Target, a PhnB-like domain-containing protein from Bacillota: MAVDVFINFNGNCREAVEFYAEVFQTEKPQIMFFGDTPPDPEFPIADEAKNLVMYTSLNINGSNVMFSDTFPGMTFTIGNNISLTISSKNIDEIKSLFNKLKEGGTVGMELQETFWSKCYGNVTDKFGIGWQFSYINE

Starting design, a 65-residue minibinder: SRQIMLEAIANAAEQLRDFRNSLPDDGANRKKRKNIKKAVLRILRWLIEEGFITRSRALLKEVLQ

In silico complex, binder last:
Amino acid sequence: MAVDVFINFNGNCREAVEFYAEVFQTEKPQIMFFGDTPPDPEFPIADEAKNLVMYTSLNINGSNVMFSDTFPGMTFTIGNNISLTISSKNIDEIKSLFNKLKEGGTVGMELQETFWSKCYGNVTDKFGIGWQFSYINE
Amino acid sequence: SRQIMLEAIANAAEQLRDFRNSLPDDGANRKKRKNIKKAVLRILRWLIEEGFITRSRALLKEVLQ
């Protein structure tokens, strides 16, 4: 039994997933769009919804992260109280990922030494997702 | 895994059902409520075809009431 990450977007999920796949150099995502369900004349899907992401996932540094779009008109709120944490023994890896994720985003704390880590920083990326990076010795 | 994917899609169908139920059942929302119902039923039919049967049929029965 595990805790997995599921991230919702408000129409830009495909763009976000493609960005993370490039940043983290994952395998190509297998994206299922709402329009990929078999045609059904009883239950047609609106044209503006057919390109929304129904489900996809990426393996990001060994963790399964799932993604989808909310449907048009659903309540959607970007919060700031949860972040994804990347812990690594490799400071160069941390620097590379941090610099890629901050593109178009907002840096909360530049990579710096803290009392608990030789290299720590945090950023909110251009899709509103919070990330923390921390060097670990072990 | 495939099972986790099917469960996530079923959860999304339930969220769409809940969203539909949250909309006032009036003329201003009639088309949106109908379109959401169709989307939920289309997802559930697909889930059944993929072998995710018990949960999908239970939800389908509820939505058709």

The site combined a patch of strands with the loops and short helical stretches around it. The binder's first helix lay across target F6, M54, Y55 and M66 and reached the loop from F71 to M74. Its second helix met target F34, F71 and the proline-rich loop from T37 to I45. The structures and effects on binding described here were all computed, so they are plausible guesses rather than measurements. Each trial changed the best design so far, the incumbent, and its swaps were kept only if the variant ranked higher.

Trial 1 was R42N in the second helix. The arginine had hydrogen-bonded to the backbone of target T37, P38 and F43 and to the T37 side chain, while resting against T37, F43 and I45. The variant ranked worse, and its position on the target was too uncertain to read contacts from. Asparagine can also donate hydrogen bonds, but it was probably too short to span this loop.

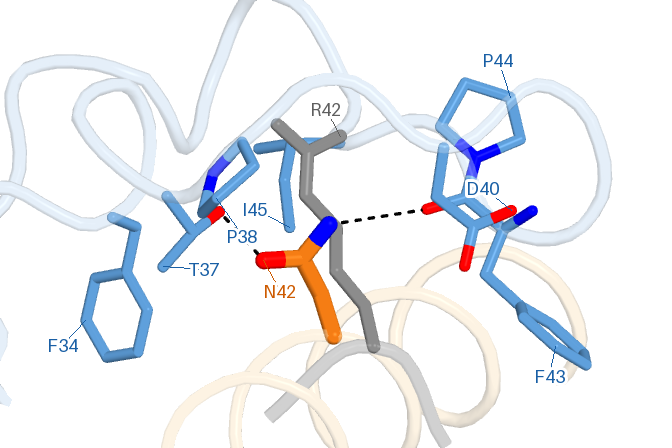
R42N beside target T37, P38, F43 and I45, with the old side chain in gray, the new one in orange and target residues in blue. Here and below, any dashes link polar atoms that lie close in one sampled model; the text goes by what most predictions agree on, which may be fewer bonds.

Trial 2 combined A8D with R42W. Binder A8, in the first helix, had sat against target F6 and Y55, while binder R42 held the proline-rich loop. This variant was expected to be a far weaker binder, and no reliable binding mode emerged. A carboxylate pressed against aromatic rings could have been costly, as could losing arginine's hydrogen bonds, but the two effects could not be separated.

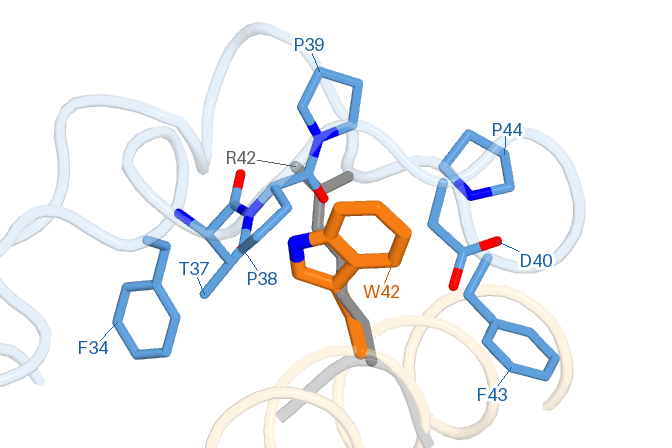
R42W, with the variant laid onto the earlier design's pose, near target T37, P38, D40 and F43.

In trial 3, A39L replaced a second-helix alanine that had touched only target F71. The swap was predicted to strengthen binding and was kept. Leucine reached target F34 and I45 as well as F71, suggesting that it filled a hydrophobic space that alanine had left open. Elsewhere, binder F19 gained target F71, binder N35 met target A46, and binder K32 hydrogen-bonded to the backbone of target P72, although binder W46 lost target T37.

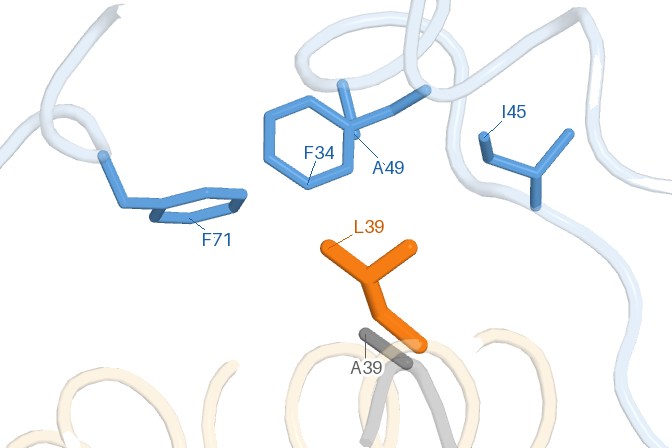
A39L among target F34, I45, A49 and F71.

Trial 4 paired A8G, at the alanine facing target F6 and Y55, with K32E, at the second-helix lysine bonded to the target P72 backbone. It ranked far lower than the incumbent. Neither new residue kept a consistent contact, and binder I9 lost target Y55. Either swap might have been responsible: glycine removes a methyl group and tends to loosen a helix, and glutamate cannot donate a hydrogen bond to a backbone carbonyl.

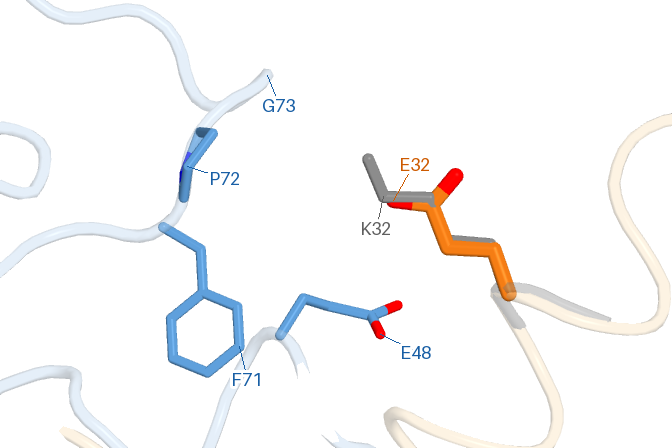
K32E near target E48, F71, P72 and G73.

Trial 5 made N35F and L39W, a turn apart on the second helix. The asparagine had touched target A46, and the leucine target F34, I45 and F71. Together the swaps were predicted to weaken binding greatly. Binder F35 met target F43, D47 and F71, while binder W39 touched target F34, F43, A49 and K50 and hydrogen-bonded to D47. However, the tryptophan no longer reached target I45 or F71, and binder K32, K38 and L41 lost contacts. The large rings seemed to have rearranged the interface at the expense of its fit.

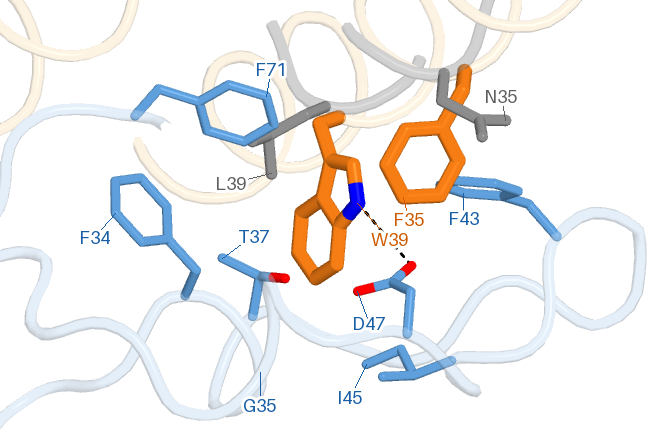
L39W and N35F with target F34, F43, I45, D47 and F71.

Trial 6 tried K38E and I43F, both on the second helix. The lysine had leaned on target F43 and P44, and the isoleucine on target F34 and M54. The pair ranked far worse and could not be placed with confidence. A rigid ring may have fitted poorly between target F34 and M54, or the glutamate may have been repelled by the acidic loop carrying target D40 and E42.

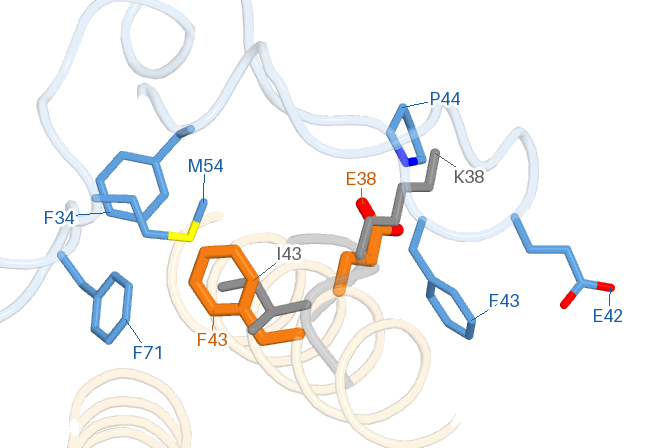
I43F and K38E with target F34, E42, F43, P44 and M54.

Trial 7 was A12K, at a first-helix position that had made no consistent contact with the target. The variant was expected to be a stronger binder and became the incumbent. The lysine lay against target F34 and hydrogen-bonded to S68 and the backbone of D69. Its hydrocarbon stem and polar tip apparently suited a spot with an aromatic wall and acceptors beyond alanine's reach, enough to outweigh binder A8 losing target F6.

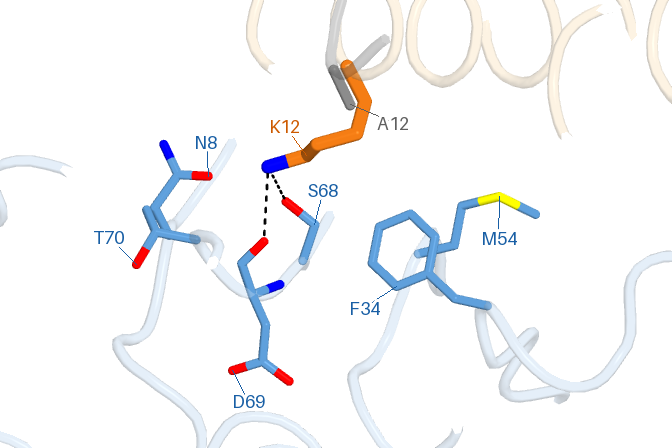
A12K among target N8, F34, S68 and D69.

Trial 8 made I43A alone, at the isoleucine resting on target F34 and M54. It ranked far lower. Alanine only grazed those residues, and the surrounding contacts shifted. Binder K12 left target F34 and gained a hydrogen bond to target N8, binder L16 and L39 picked up target F34 and A49 respectively, and binder K32 and N35 lost their partners. The likeliest reading was that this hydrophobic patch needed a larger side chain to cover it.

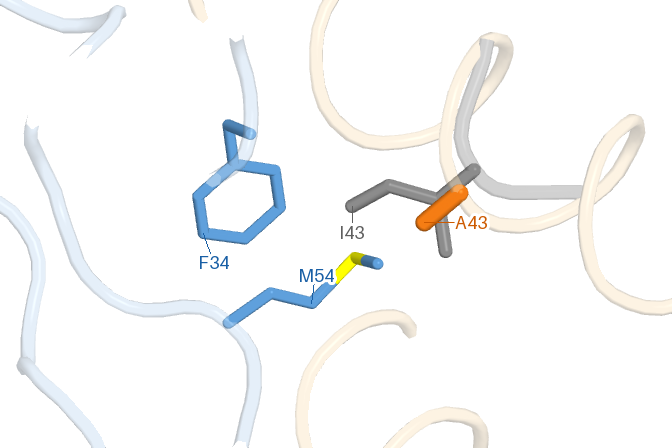
I43A beside target F34 and M54.

Trial 9 changed both ends of the first helix with M5F and F19S. The methionine had touched target Y55, and the phenylalanine target F71, G73 and M74. Predicted binding weakened sharply. Binder F5 reached target M32 as well as Y55, but binder S19 kept only target M74. Despite some gains nearby, binder I4 lost target M66 and binder R42 stopped resting on target F43. Removing the ring at position 19 was a plausible cause, though M5F may have contributed.

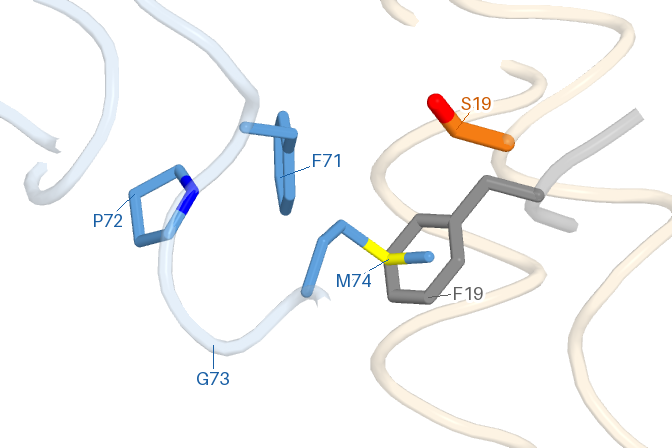
F19S beside target F71, P72, G73 and M74.

In trial 10 the swaps were I9D and Q15F, both in the first helix. The isoleucine had nestled against target M54 and Y55, whereas the glutamine only brushed target M74. The result ranked far worse, with no dependable pose. Burying a charge where isoleucine had been seemed the more likely problem, but neither swap was tested alone.

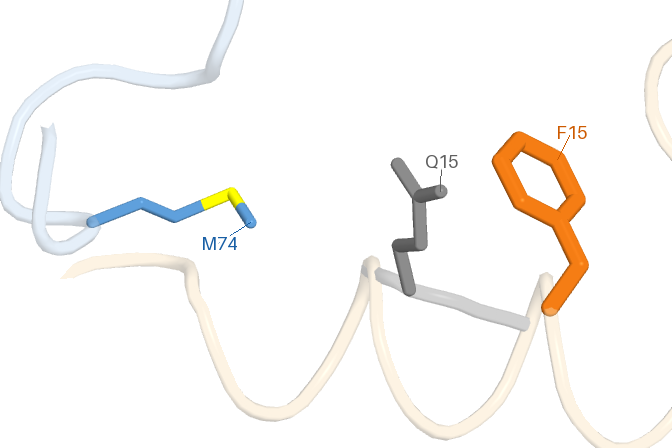
Q15F, with the variant laid onto the earlier design's pose, near target M74.

Trial 11 combined L41V and I43M on the second helix. The leucine had touched target F43, and the isoleucine target F34 and M54. This variant ranked higher, and both swaps were carried forward. The new residues kept the same partners, and binder L64 in the third helix joined in against target F43. A smaller valine may have made room for that contact, or flexible methionine may have settled better into its patch. The credit belonged to the pair.

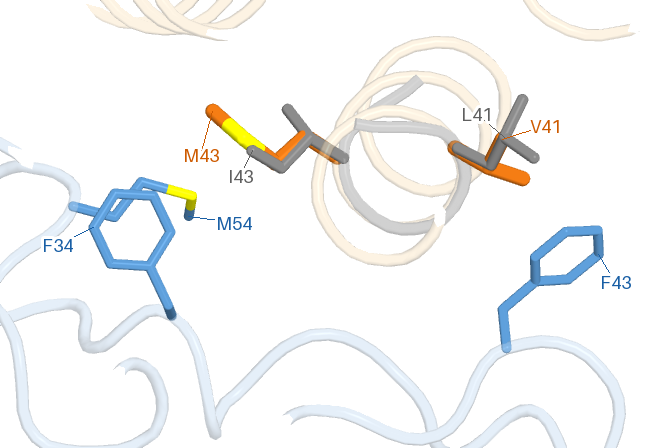
I43M and L41V with target F34, F43 and M54.

Trial 12 was L39Y, at the leucine lodged among target F34, I45 and F71. It was expected to be a much weaker binder. Tyrosine touched target I45, A49 and F71 but missed F34. Binder K12 also lost target F34, binder F19 lost target F71, and binder K32 lost its hydrogen bond, while binder R42 and W46 gained contacts. Taken with the alanine and tryptophan variants, this suggested a pocket sized for a medium aliphatic side chain.

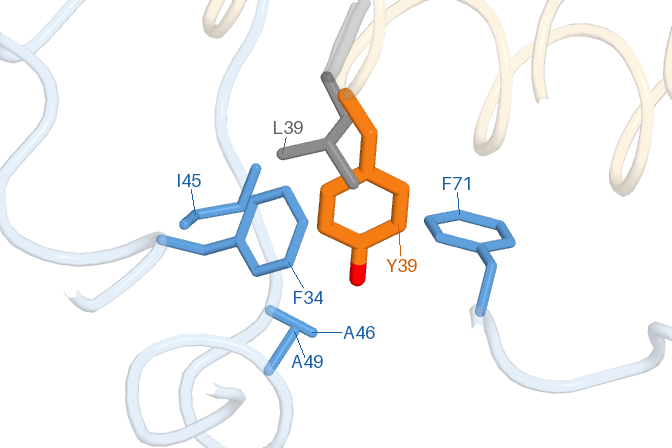
L39Y among target F34, I45, A49 and F71.

Trial 13 made V41W, where valine had rested against target F43. The variant ranked far below the incumbent. Tryptophan still touched that ring, but binder R45 and L64 no longer did. The bulky indole probably crowded its neighbours away from a target residue they had shared.

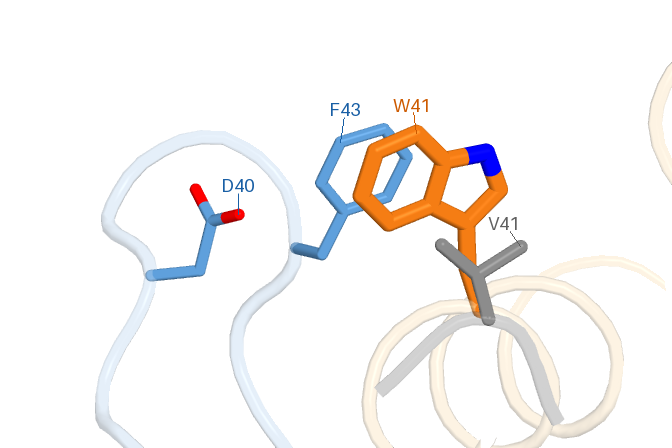
V41W near target D40 and F43.

Trial 14 paired V41M, facing target F43, with M43R, where methionine had covered target F34 and M54. The swaps were predicted to weaken binding severely, and the complex was too uncertain to interpret. A charged arginine in a hydrophobic patch was a reasonable suspect, although the longer side chain at binder position 41 could not be cleared.

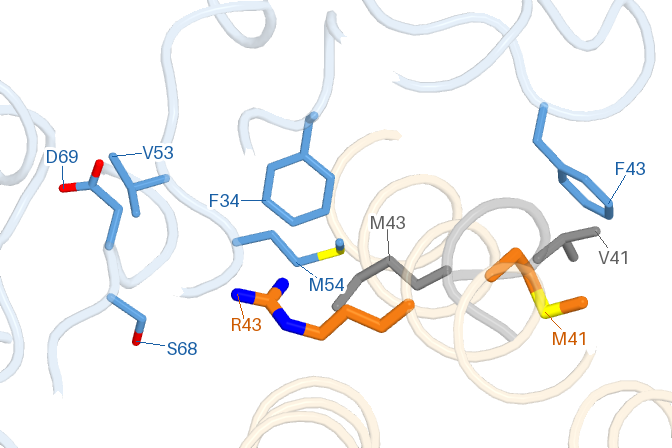
M43R and V41M with target F34, F43, M54 and D69.

Trial 15 brought K38A and R45K to the second helix. The lysine had touched target F43 and P44, and the arginine had formed a salt bridge with target D40 while leaning on F43. The variant ranked better and became the incumbent. Binder A38 kept only target F43, and binder K45 only the salt bridge, so the contacts did not explain the gain. Alanine's preference for helices may have helped, but neither swap was isolated.

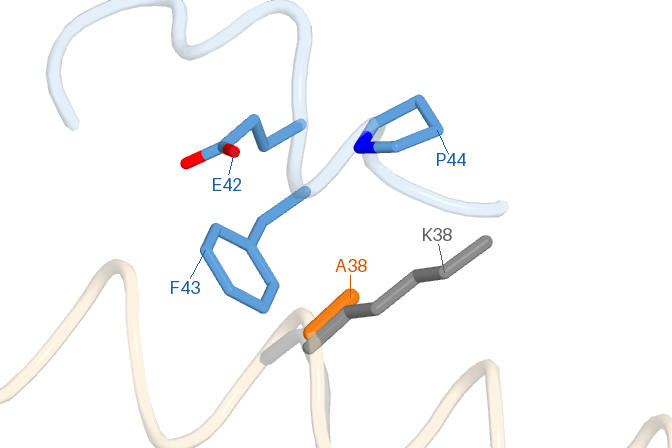
K38A beside target E42, F43 and P44.

Trial 16 combined M5R and Q15D in the first helix. By then the methionine lay against target M32 and Y55, and the glutamine still skimmed target M74. The pair ranked far lower. Binder R5 kept target Y55 but lost M32, and binder D15 remained at the fringe of target M74. Poorer hydrophobic packing at position 5 or aspartate's low helix propensity could have contributed, though the small change in contacts hardly accounted for so large a drop.

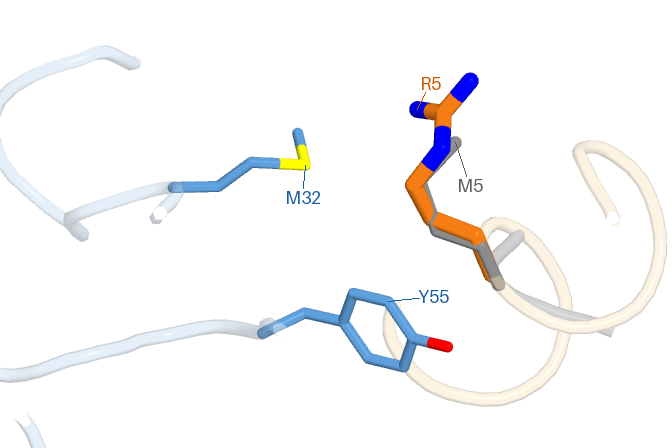
M5R beside target M32 and Y55.

The best design overall came from trial 15. It carried A12K, K38A, A39L, L41V, I43M and R45K, ranked far higher than the start, and had a confidently predicted interface.

Its sequence: SRQIMLEAIANKAEQLRDFRNSLPDDGANRKKRKNIKALVVRMLKWLIEEGFITRSRALLKEVLQ

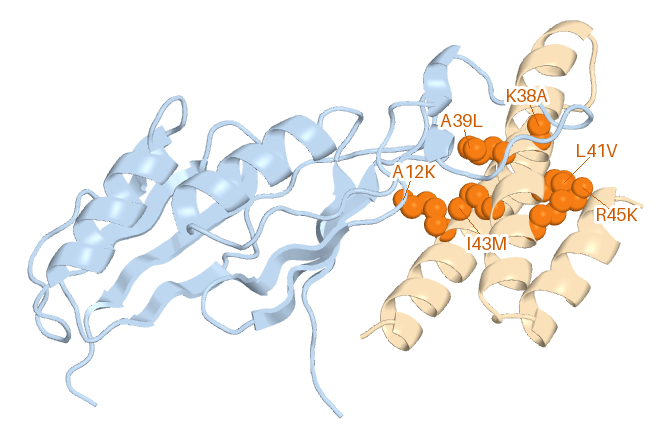
The whole final complex, with the target in pale blue, the binder in pale orange and the side chains that differ from the start as orange spheres.

For this target, the predictions favored a hydrophobic centre built around target F34. Binder position 39 did best with leucine, which also reached target I45 and F71, and position 43 with isoleucine or methionine against target F34 and M54. Long polar side chains flanked that centre: binder K12 reaching target S68 and D69, and binder R42 holding the backbone of the proline-rich loop. Small residues at binder positions 38 and 41 shared target F43 with binder L64, and a positive charge at 45 paired with target D40. The best design also kept nonpolar binder M5, A8 and I9 over target Y55, and binder L16 and F19 against target F71, though none of these was tested alone.

Among single swaps, the predictions argued against shortening binder R42 to asparagine, cutting position 43 to alanine, or putting a large aromatic at 39 or 41. With less certainty, because the swaps came in pairs, they also disfavored charges at binder positions 5, 8, 9 and 43 and the loss of the ring at 19.